# Antibody recognition of a Chloroflexota protein

The target is a gamma-butyrobetaine hydroxylase-like N-terminal domain-containing protein from Chloroflexota, possibly one domain of it: MTAPRPKEITLDRTRRMLVVGWQDGHLSEYGWRGLRASCPCAECAGGDENMGRPPDPREFFKTDSPGPRNTLNEVGLVGNYALTLTWGDGHHAGIFNWAFLRGLCPCPQCFPSQSSV

The starting binder is an antibody Fv: VH: DVQLQESGPSLVKPSQTLSLTCSVTGDSVEDDLWSWIRKFPGNRLEYMGYVANDDVNGYNPSLKSRISITRDTSKNQYYLDLNSVTTEDTATYYCANDDGDYWGQGTLVTVSA VL: DIVLTQSPATLSVTPGNSVSLSCRASQSIKKNLHWYQQKSHESPRLLIKYAKNLESGIPSRFSGSGSGTDFTLSINSVETEDFGMYFCQQRFNYPDTFGGGTKLEIK

Predicted complex (target, then binder):
């Protein structure tokens, strides 16, 4: 399964979100705290063996905790296949490839465990 | 220290609704995802679902519309309602934070006529 | 749903000896496998996250290994307090699922 590529990437500082418009027309909105909690680098994943851990959208349903650790200052591209994120505490080690980033999308379409009422 | 405690009836009749309460101390119910897990006779564990902030919840598809997990932040509690129970719902019910770090002691609920 | 198959169902051991418990997933779950211990009349206790990461307060005689579909929990020099049930859990694909458990009992 090949994830679609992003078409547009926006840093929304008012809502503390990263917004990704995908080539397939889907829109993903990622809270900054949830992105930081999901960082796939060895340090954040709890060791080298856990780099590239699978995405879990449930991290985006936890309460925001504003502060330097959870403040997203910069988004960079890695070639044409991933993002790097630079945080207010200086952390920047995680590589968020498109499949991983799309797998994090917490919307009801991408994560259908949510109840529909 | 985070502690969870289940409470509710130990005996429920078939076709009724099983209702349980989890009381949380040492953490705010607003700050995590809170789940219910049950253990059937024979040691089979089943993840039932969770409740999170902003009334977000998610349920195991095997339980479909029979299940409801809700919370009351003013009481620091969250709840399980399981409708239309049968004897196959007899199990020990655990509340836990969704990451699995904290569990209640479990409460046995028997569904019997 | 991802099925986790644990073997053996029961493992009898004399304290001081070492054991290995197996968990096999029906499809790759990468390293998203977690191990719990449950003693009689107690709630489950998380031992290991992500196949090998020992939780705080868990004795170092416990270790985990594996990736993909095959996972192992090892206990070096089993102590009397280690007897009970052991469950693996995956959180790779919703809903989360558990293995059927391995009972570790005194020989």
């Amino acid at each position: 399964m090949t994830a679609p590529r992003p078409k547009e990437i926006t840093l929304d500082r008012t809502r503390r979100m990263l917004v990704v418009g995908w080539q397939d027309g889907h829109l993903s909105e990622y809270g900054w705290r949830g992105l930081r909690a999901s960082c796939p680098c060895a340090e954040c994943a709890g060791g080298d063996e856990n780099m590239g851990r699978p995405p879990d959208p449930r991290e985006f349903f936890k309460t925001d905790s504003p502060g330097p650790r959870n403040t997203l200052n910069e988004v960079g591209l890695v070639g044409n296949y991933a993002l790097t994120l630079t945080w207010g505490d200086g952390h920047h080690a995680g590589i968020f490839n498109w499949a991983f980033l799309r797998g994090l999308c917490p919307c009801p379409q991408c994560f259908p465990s949510q109840s529909s009422v | 220290d985070v502690q969870l405690q289940e409470s509710g009836p130990s005996l429920v009749k078939p076709s009724q609704t099983l209702s349980l309460t989890c009381s949380v101390t040492g953490d705010s119910v607003e700050d995590d995802l809170w789940s219910w897990i049950r253990k059937f006779p024979g040691n089979r564990l089943e993840y039932m679902g969770y409740v999170a902030n902003d009334d977000v919840n998610g349920y195991n598809p095997s339980l479909k519309s029979r299940i409801s997990i809700t919370r009351d932040t003013s009481k620091n509690q969250y709840y399980l309602d399981l409708n239309s129970v049968t004897t196959e719902d007899t199990a020990t019910y655990y509340c836990a934070n969704d990451d699995g770090d904290y569990w209640g002691q479990g409460t046995l609920v028997t569904v019997s006529a | 749903d991802i099925v986790l198959t644990q073997s053996p169902a029961t493992l009898s051991v004399t304290p001081g000896n070492s054991v290995s418990l197996s968990c096999r997933a029906s499809q790759s779950i990468k390293k998203n496998l977690h191990w719990y211990q449950q003693k009689s009349h107690e709630s489950p206790r998380l031992l290991i996250k992500y196949a090998k990461n020992l939780e705080s307060g868990i004795p170092s005689r416990f270790s985990g290994s594996g990736s993909g579909t095959d996972f192992t929990l090892s206990i070096n020099s089993v102590e009397t307090e280690d007897f009970g049930m052991y469950f693996c859990q995956q959180r790779f694909n919703y809903p989360d699922t558990f293995g059927g458990g391995t009972k570790l009992e005194i020989k």

The site has two parts. One runs from target E49 to D64, through helix and loop, and mixes charged residues such as R58 and K62 with the aromatic F61. The other is a loop near the C-terminus, F111 to S115. Numbering is sequential along each chain and follows no antibody scheme. All structures here are models, and all binding outcomes are predictions drawn from them rather than measurements.

Trial 1. In the heavy-chain D32N, L33S and D98T variant, the predicted interaction with the target is greatly weakened. In the starting design, L33 in CDR-H1 packs against target R58, F61 and K62, D98 in CDR-H3 forms a salt bridge with R58, and D32 grazes K62. The variant has no reliable pose. Losing a hydrophobic surface and two negative charges beside basic residues is a plausible cause, though the edits cannot be separated.

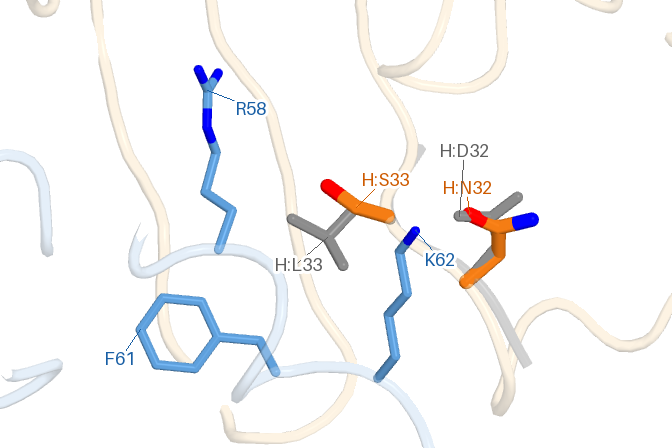
Heavy-chain L33S and D32N, laid onto the earlier pose near target R58, F61 and K62, with old side chains gray, new ones orange and target residues blue. Each close-up shows one of several predicted models, with close polar atoms joined by dashes; the text follows the consensus of the predictions, so the two can differ.

Trial 2. Light-chain K52S, N53M and D96H make predicted binding much weaker. In CDR-L2, K52 lies against target E49 and N53 hydrogen-bonds to target N50, while D96 in CDR-L3 gives target R58 a second salt bridge. The variant cannot be placed with confidence. Histidine, mostly neutral, is probably a poor replacement for that aspartate, but the other edits may contribute.

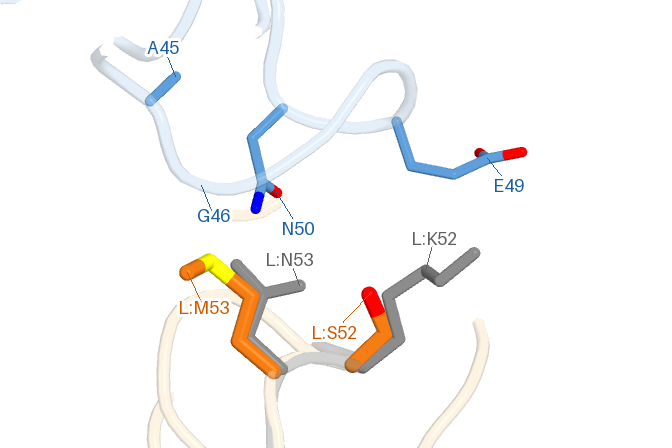
Light-chain N53M and K52S, laid onto the earlier pose near target E49 and N50.

Trial 3. Consider light-chain N32Y. Relative to the running best, still the starting design, predicted affinity is lowered. This CDR-L1 asparagine rests on target P54. Aromatic rings often pack well against proline, but no dependable pose emerges here, so the contacts leave the loss unexplained.

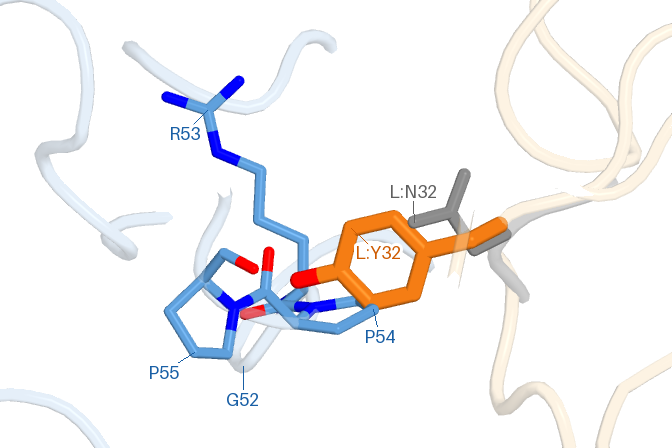
Light-chain N32Y, laid onto the earlier pose near target R53, P54 and P55.

Trial 4. In the heavy-chain D32F variant, the modelled interaction is greatly weakened, and the pose becomes uncertain. The aspartate only brushes target K62, yet replacing it alone is costly. Its charge may complement the lysine, or its side chain may help shape CDR-H1.

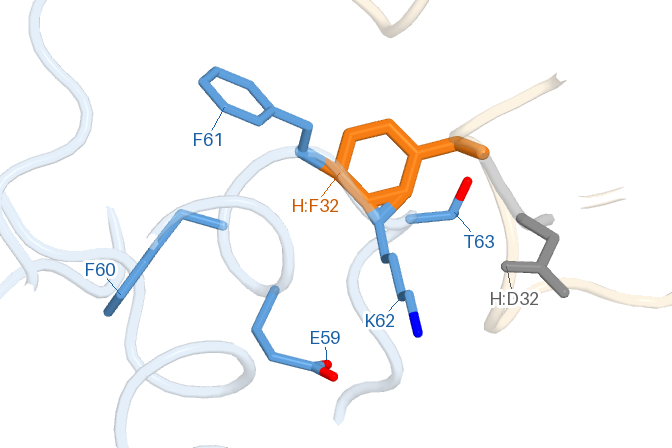
Heavy-chain D32F beside target F61, K62 and T63.

Trial 5. Heavy-chain D31Y and V56N, with light-chain N93R, make predicted binding stronger. In CDR-H1, D31 scarcely reaches target K62 and T63, whereas the larger tyrosine packs on T63. In CDR-H2, N56 keeps the valine's contact with target F61, and its amide adds a hydrogen bond to target Q114, linking both parts of the site. Light-chain position 93 makes no lasting contact before or after. The new heavy-chain contacts are the likeliest explanation, although no edit is tested alone. All three are carried into the new running best.

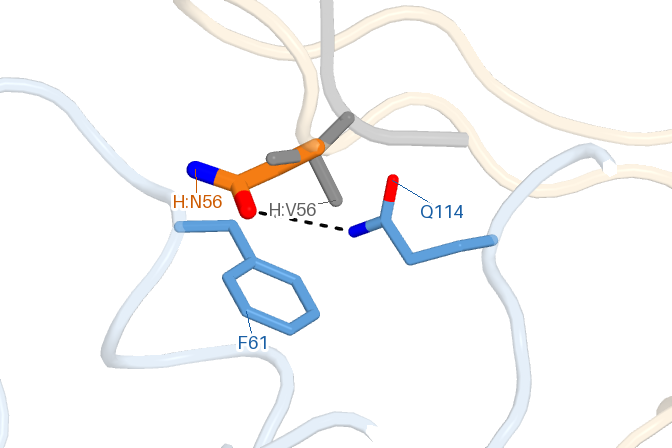
Heavy-chain V56N with target F61 and Q114.

Trial 6. Consider light-chain Y94W, in CDR-L3. Computed affinity is raised relative to the running best. The tyrosine covers target F111 and S113, and the broader indole also reaches P112, which probably accounts for part of the gain. The interface adjusts elsewhere: heavy-chain A52 and N53 gain packing and a backbone hydrogen bond, respectively, with target F61. Light-chain R91 trades its salt bridge with target D56 for packing on R58, and light-chain N32 leaves target P54. The edit is carried forward.

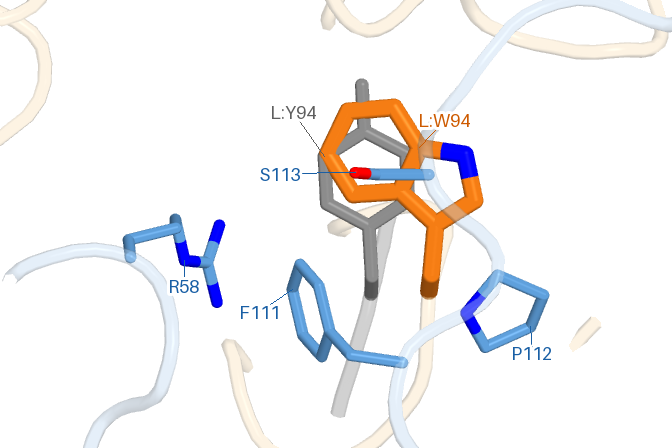
Light-chain Y94W with target R58, F111, P112 and S113.

Trial 7. In the heavy-chain Y50V, N56W and D99L variant, the predicted interaction is greatly weakened. In the running best, Y50 in CDR-H2 packs on target F61 and S113 and hydrogen-bonds to S113. N56 bridges target F61 and Q114, and D99 in CDR-H3 pairs with target K62, although it also lies near the like-charged D56. No trustworthy pose remains, perhaps because hydrophobic side chains replace three polar partners at once.

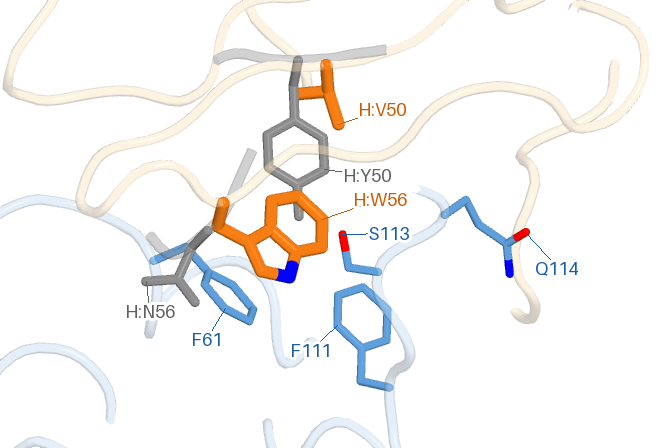
Heavy-chain N56W and Y50V near target F61, S113 and Q114.

Trial 8. Heavy-chain L33E, A52H and Y59H make modelled binding much weaker. L33 and A52 give target F61 a nonpolar surround, while Y59 in CDR-H2 pairs its backbone with target S113 and rests on S115. The variant's placement is unresolved. A charge and a bulkier polar ring beside F61 may be unfavorable, but neither is isolated.

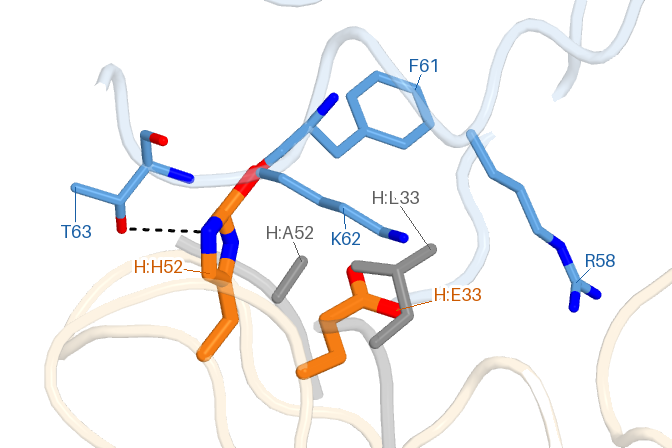
Heavy-chain A52H and L33E near target R58, F61 and K62.

Trial 9. Consider heavy-chain Y50S and D55V with light-chain R91K. Predicted affinity falls far below that of the running best, and no convincing pose is found. Serine is too short to span target F61 and S113 as Y50 does, while D55 in CDR-H2 has only a glancing contact with target Q114 to lose. R91 in CDR-L3 packs on target R58 despite their like charges and shares a backbone hydrogen bond with it. Lysine keeps the charge but lacks the flat guanidinium group, which may also matter.

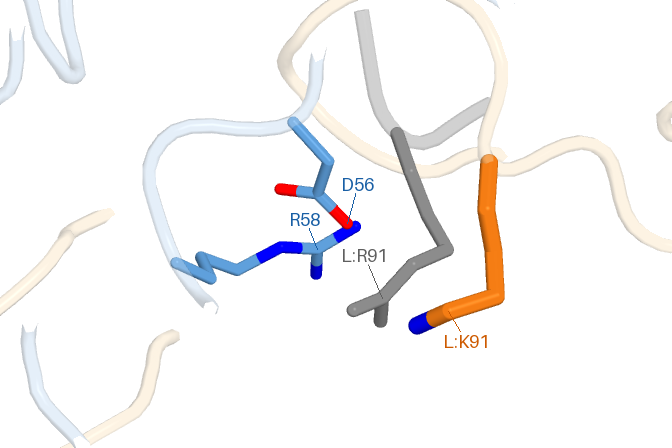
Light-chain R91K near target D56 and R58.

Trial 10. In the heavy-chain Y31H, Y50T and D55S variant, the computed interaction is greatly weakened. H31 gives up the packing on target T63 and merely skims K62, and neither T50 nor S55 holds a contact. Heavy-chain E30, A52 and Y59 also lose interactions. Three different small replacements for Y50 have now accompanied large losses, suggesting that its ring matters, although other edits are present each time.

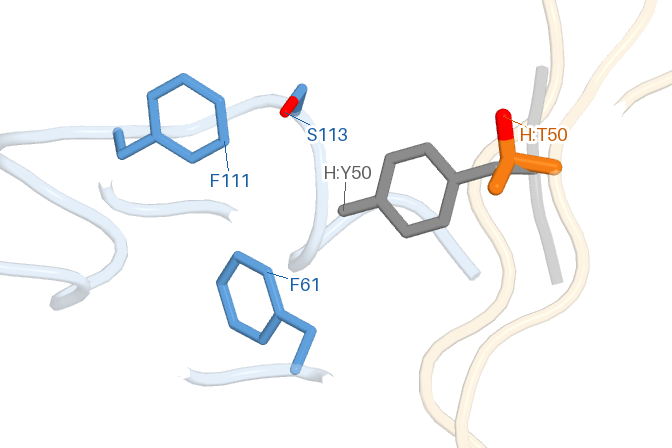
Heavy-chain Y50T near target F61, F111 and S113.

Trial 11. Light-chain L54R makes no appreciable difference to predicted binding, and the running best stands. Neither side chain at this CDR-L2 position engages the target. Heavy-chain Y59 loses its contacts with target S113 and S115 in this model, so those may be dispensable on their own.

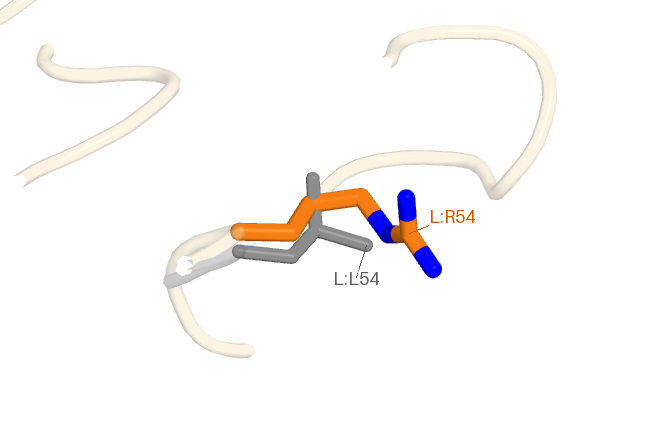
Light-chain L54R, with no target residue close enough to be drawn.

Trial 12. Consider heavy-chain N57Y, in CDR-H2. Relative to the running best, expected affinity is lowered. The asparagine lightly touches target S113 to S115, whereas the tyrosine packs farther along, on S116. Light-chain R91 regains its salt bridge with target D56, but heavy-chain N53 and Y59 lose their backbone pairings and light-chain W94 leaves target F111. The ring appears to gain a peripheral contact at the expense of more central ones.

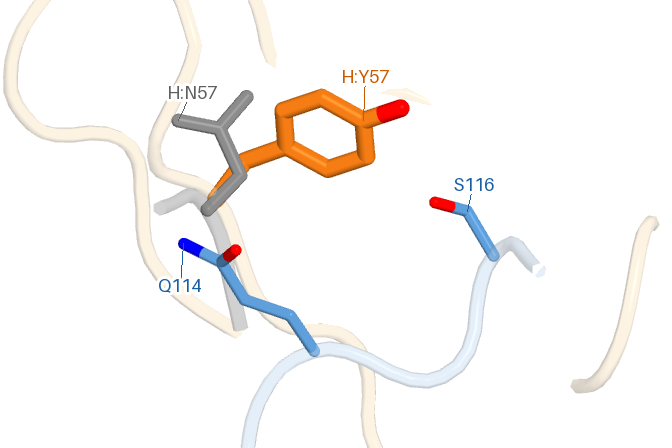
Heavy-chain N57Y with target Q114 and S116.

Trial 13. In the light-chain N32Y variant, now built on the current running best, the predicted interaction is preserved. N32 has no stable contact in this background, while the tyrosine packs on target P54 and P55 and hydrogen-bonds to the P55 backbone. However, light-chain R91 shifts from target R58 to D56, and light-chain W94 loses target P112. Gains and losses seem to cancel, and the edit is not kept. Its cost in trial 3 suggests that its effect depends on the surrounding design.

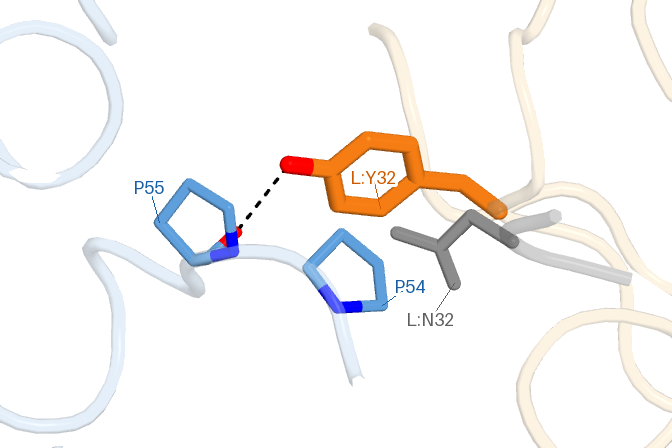
Light-chain N32Y with target P54 and P55.

Trial 14. Light-chain W94Q makes modelled binding weaker. Glutamine touches target F111 and Q114 but gives up P112 and S113, and heavy-chain Y50 loses its hold on target F61 and S113. With tryptophan predicted to outperform both tyrosine and glutamine, a broad aromatic face seems to suit this loop and may also support Y50.

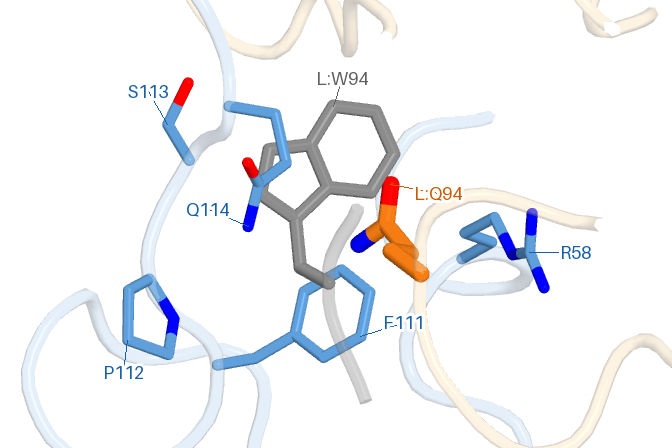
Light-chain W94Q near target F111, P112, S113 and Q114.

Trial 15. Consider heavy-chain Y31S, D32Y and N53S. Predicted affinity drops far below that of the running best. S31 loses the packing on target T63, and Y32 cannot replace the salt bridge that D32 now makes with target K62. In CDR-H2, S53 keeps only faint contacts where N53 hydrogen-bonds to the target F61 backbone. The combined loss along F61 to T63 probably explains the result, and it agrees with the poor showing of an aromatic at position 32 in trial 4.

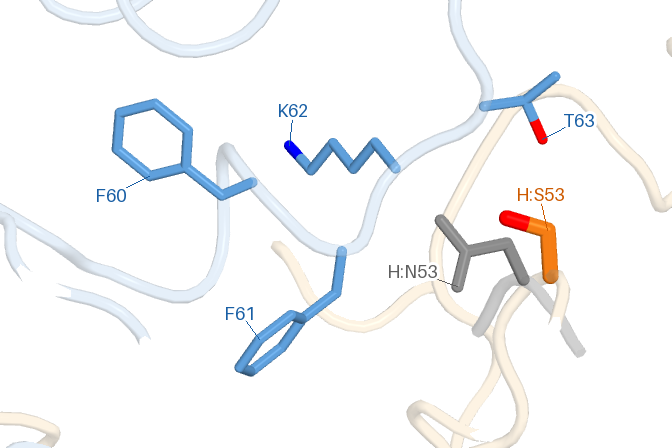
Heavy-chain N53S near target F61, K62 and T63.

Trial 16. In the heavy-chain D32N, A52G and G58P variant, the computed interaction is greatly weakened. Neutral N32 loses the salt bridge with target K62, and G52 lacks the methyl group that packs on target F61. P58 presses on target S113, which the glycine hardly reaches, while heavy-chain Y50 loses its contacts with that serine. Both glycine and proline may also alter the shape of CDR-H2, so the cause remains open.

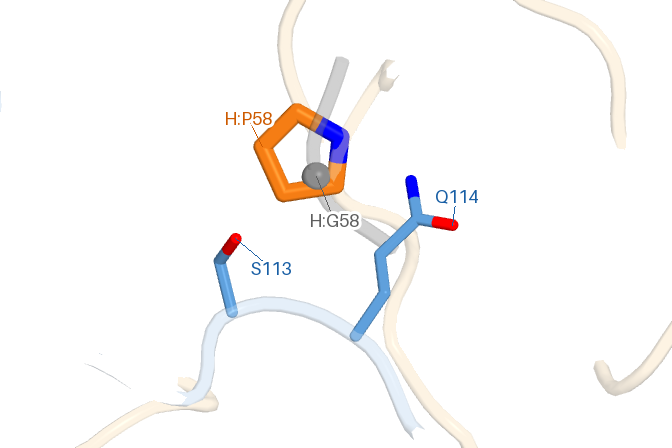
Heavy-chain G58P with target S113 and Q114.

Trial 17. Heavy-chain Y31S, with light-chain N32Y and D96L, makes predicted binding much weaker. Y32 again meets target P54 and P55, but S31 leaves target T63, and L96 cannot form a salt bridge with target R58. Heavy-chain Y50 also moves off target F61 and S113. Since N32Y alone is tolerated in this background, the other two edits are the likelier causes.

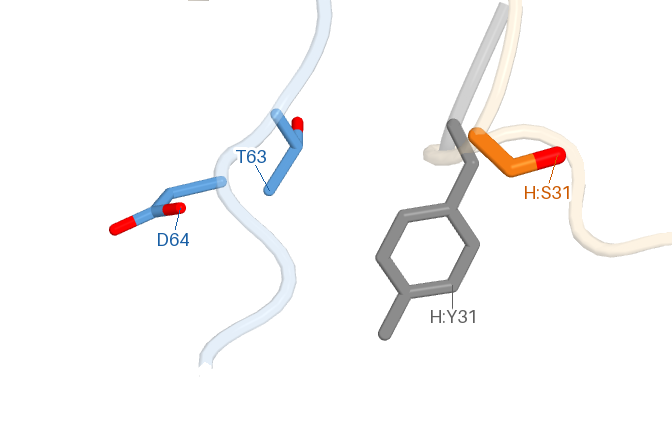
Heavy-chain Y31S near target T63 and D64.

Trial 18. Consider heavy-chain A52D. Relative to the running best, predicted affinity is sharply lowered. The aspartate still touches target F61 and adds a hydrogen bond to Q114. However, heavy-chain N56 loses target F61, E30 loses its packing on target T63, and Y59 loses its backbone pairing with target S113. A carboxylate beside a phenyl ring probably sheds water at a cost that new hydrogen bonds do not repay. Histidine and glycine here also appear in poorer variants, consistent with a preference for a small nonpolar side chain.

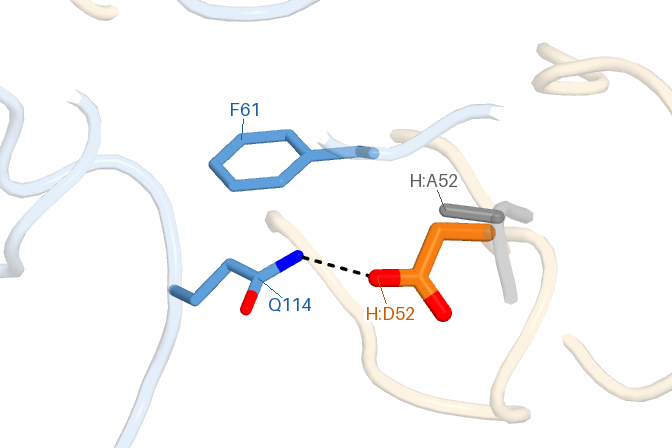
Heavy-chain A52D with target F61 and Q114.

The best design overall comes from trial 6 and carries heavy-chain D31Y and V56N with light-chain N93R and Y94W. It is predicted to bind far better than the starting design, with moderate confidence in the modelled interface.

Its sequence is: VH: DVQLQESGPSLVKPSQTLSLTCSVTGDSVEYDLWSWIRKFPGNRLEYMGYVANDDNNGYNPSLKSRISITRDTSKNQYYLDLNSVTTEDTATYYCANDDGDYWGQGTLVTVSA VL: DIVLTQSPATLSVTPGNSVSLSCRASQSIKKNLHWYQQKSHESPRLLIKYAKNLESGIPSRFSGSGSGTDFTLSINSVETEDFGMYFCQQRFRWPDTFGGGTKLEIK

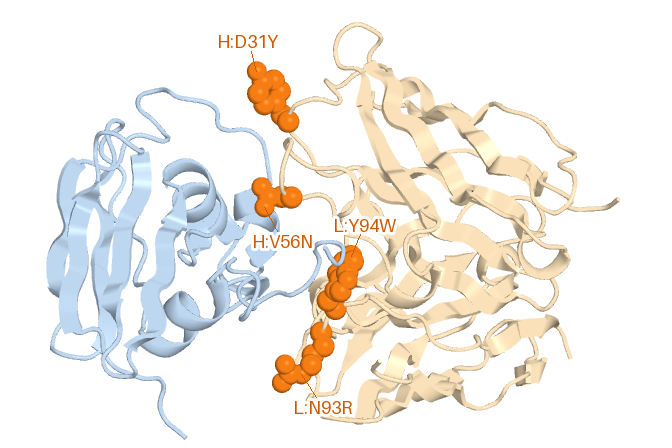
The final complex, with the target pale blue, the binder pale orange and side chains that differ from the start as orange spheres.

The predictions favor a binder that grips both parts of the site. Target F61 is surrounded by heavy-chain L33, a small nonpolar A52, aromatic Y50 and N56, while heavy-chain N53 hydrogen-bonds to its backbone. The target's C-terminal loop favors a broad aromatic at light-chain 94, with hydrogen bonds from heavy-chain Y50 to S113 and from N56 to Q114.

The target's basic residues favor acidic partners: heavy-chain D98 and light-chain D96 for R58, and heavy-chain D32 and D99 for K62. Light-chain R91 also packs on target R58, and heavy-chain E30, Y31 and framework R71 engage target T63.

The models disfavor a negative charge at heavy-chain 52, aromatics at heavy-chain 32 and 57, and glutamine at light-chain 94. Shrinking heavy-chain Y31 or Y50, or removing the other acidic partners, also appears costly, though that evidence comes from combined edits. Throughout, a new contact is best judged alongside the ones it displaces.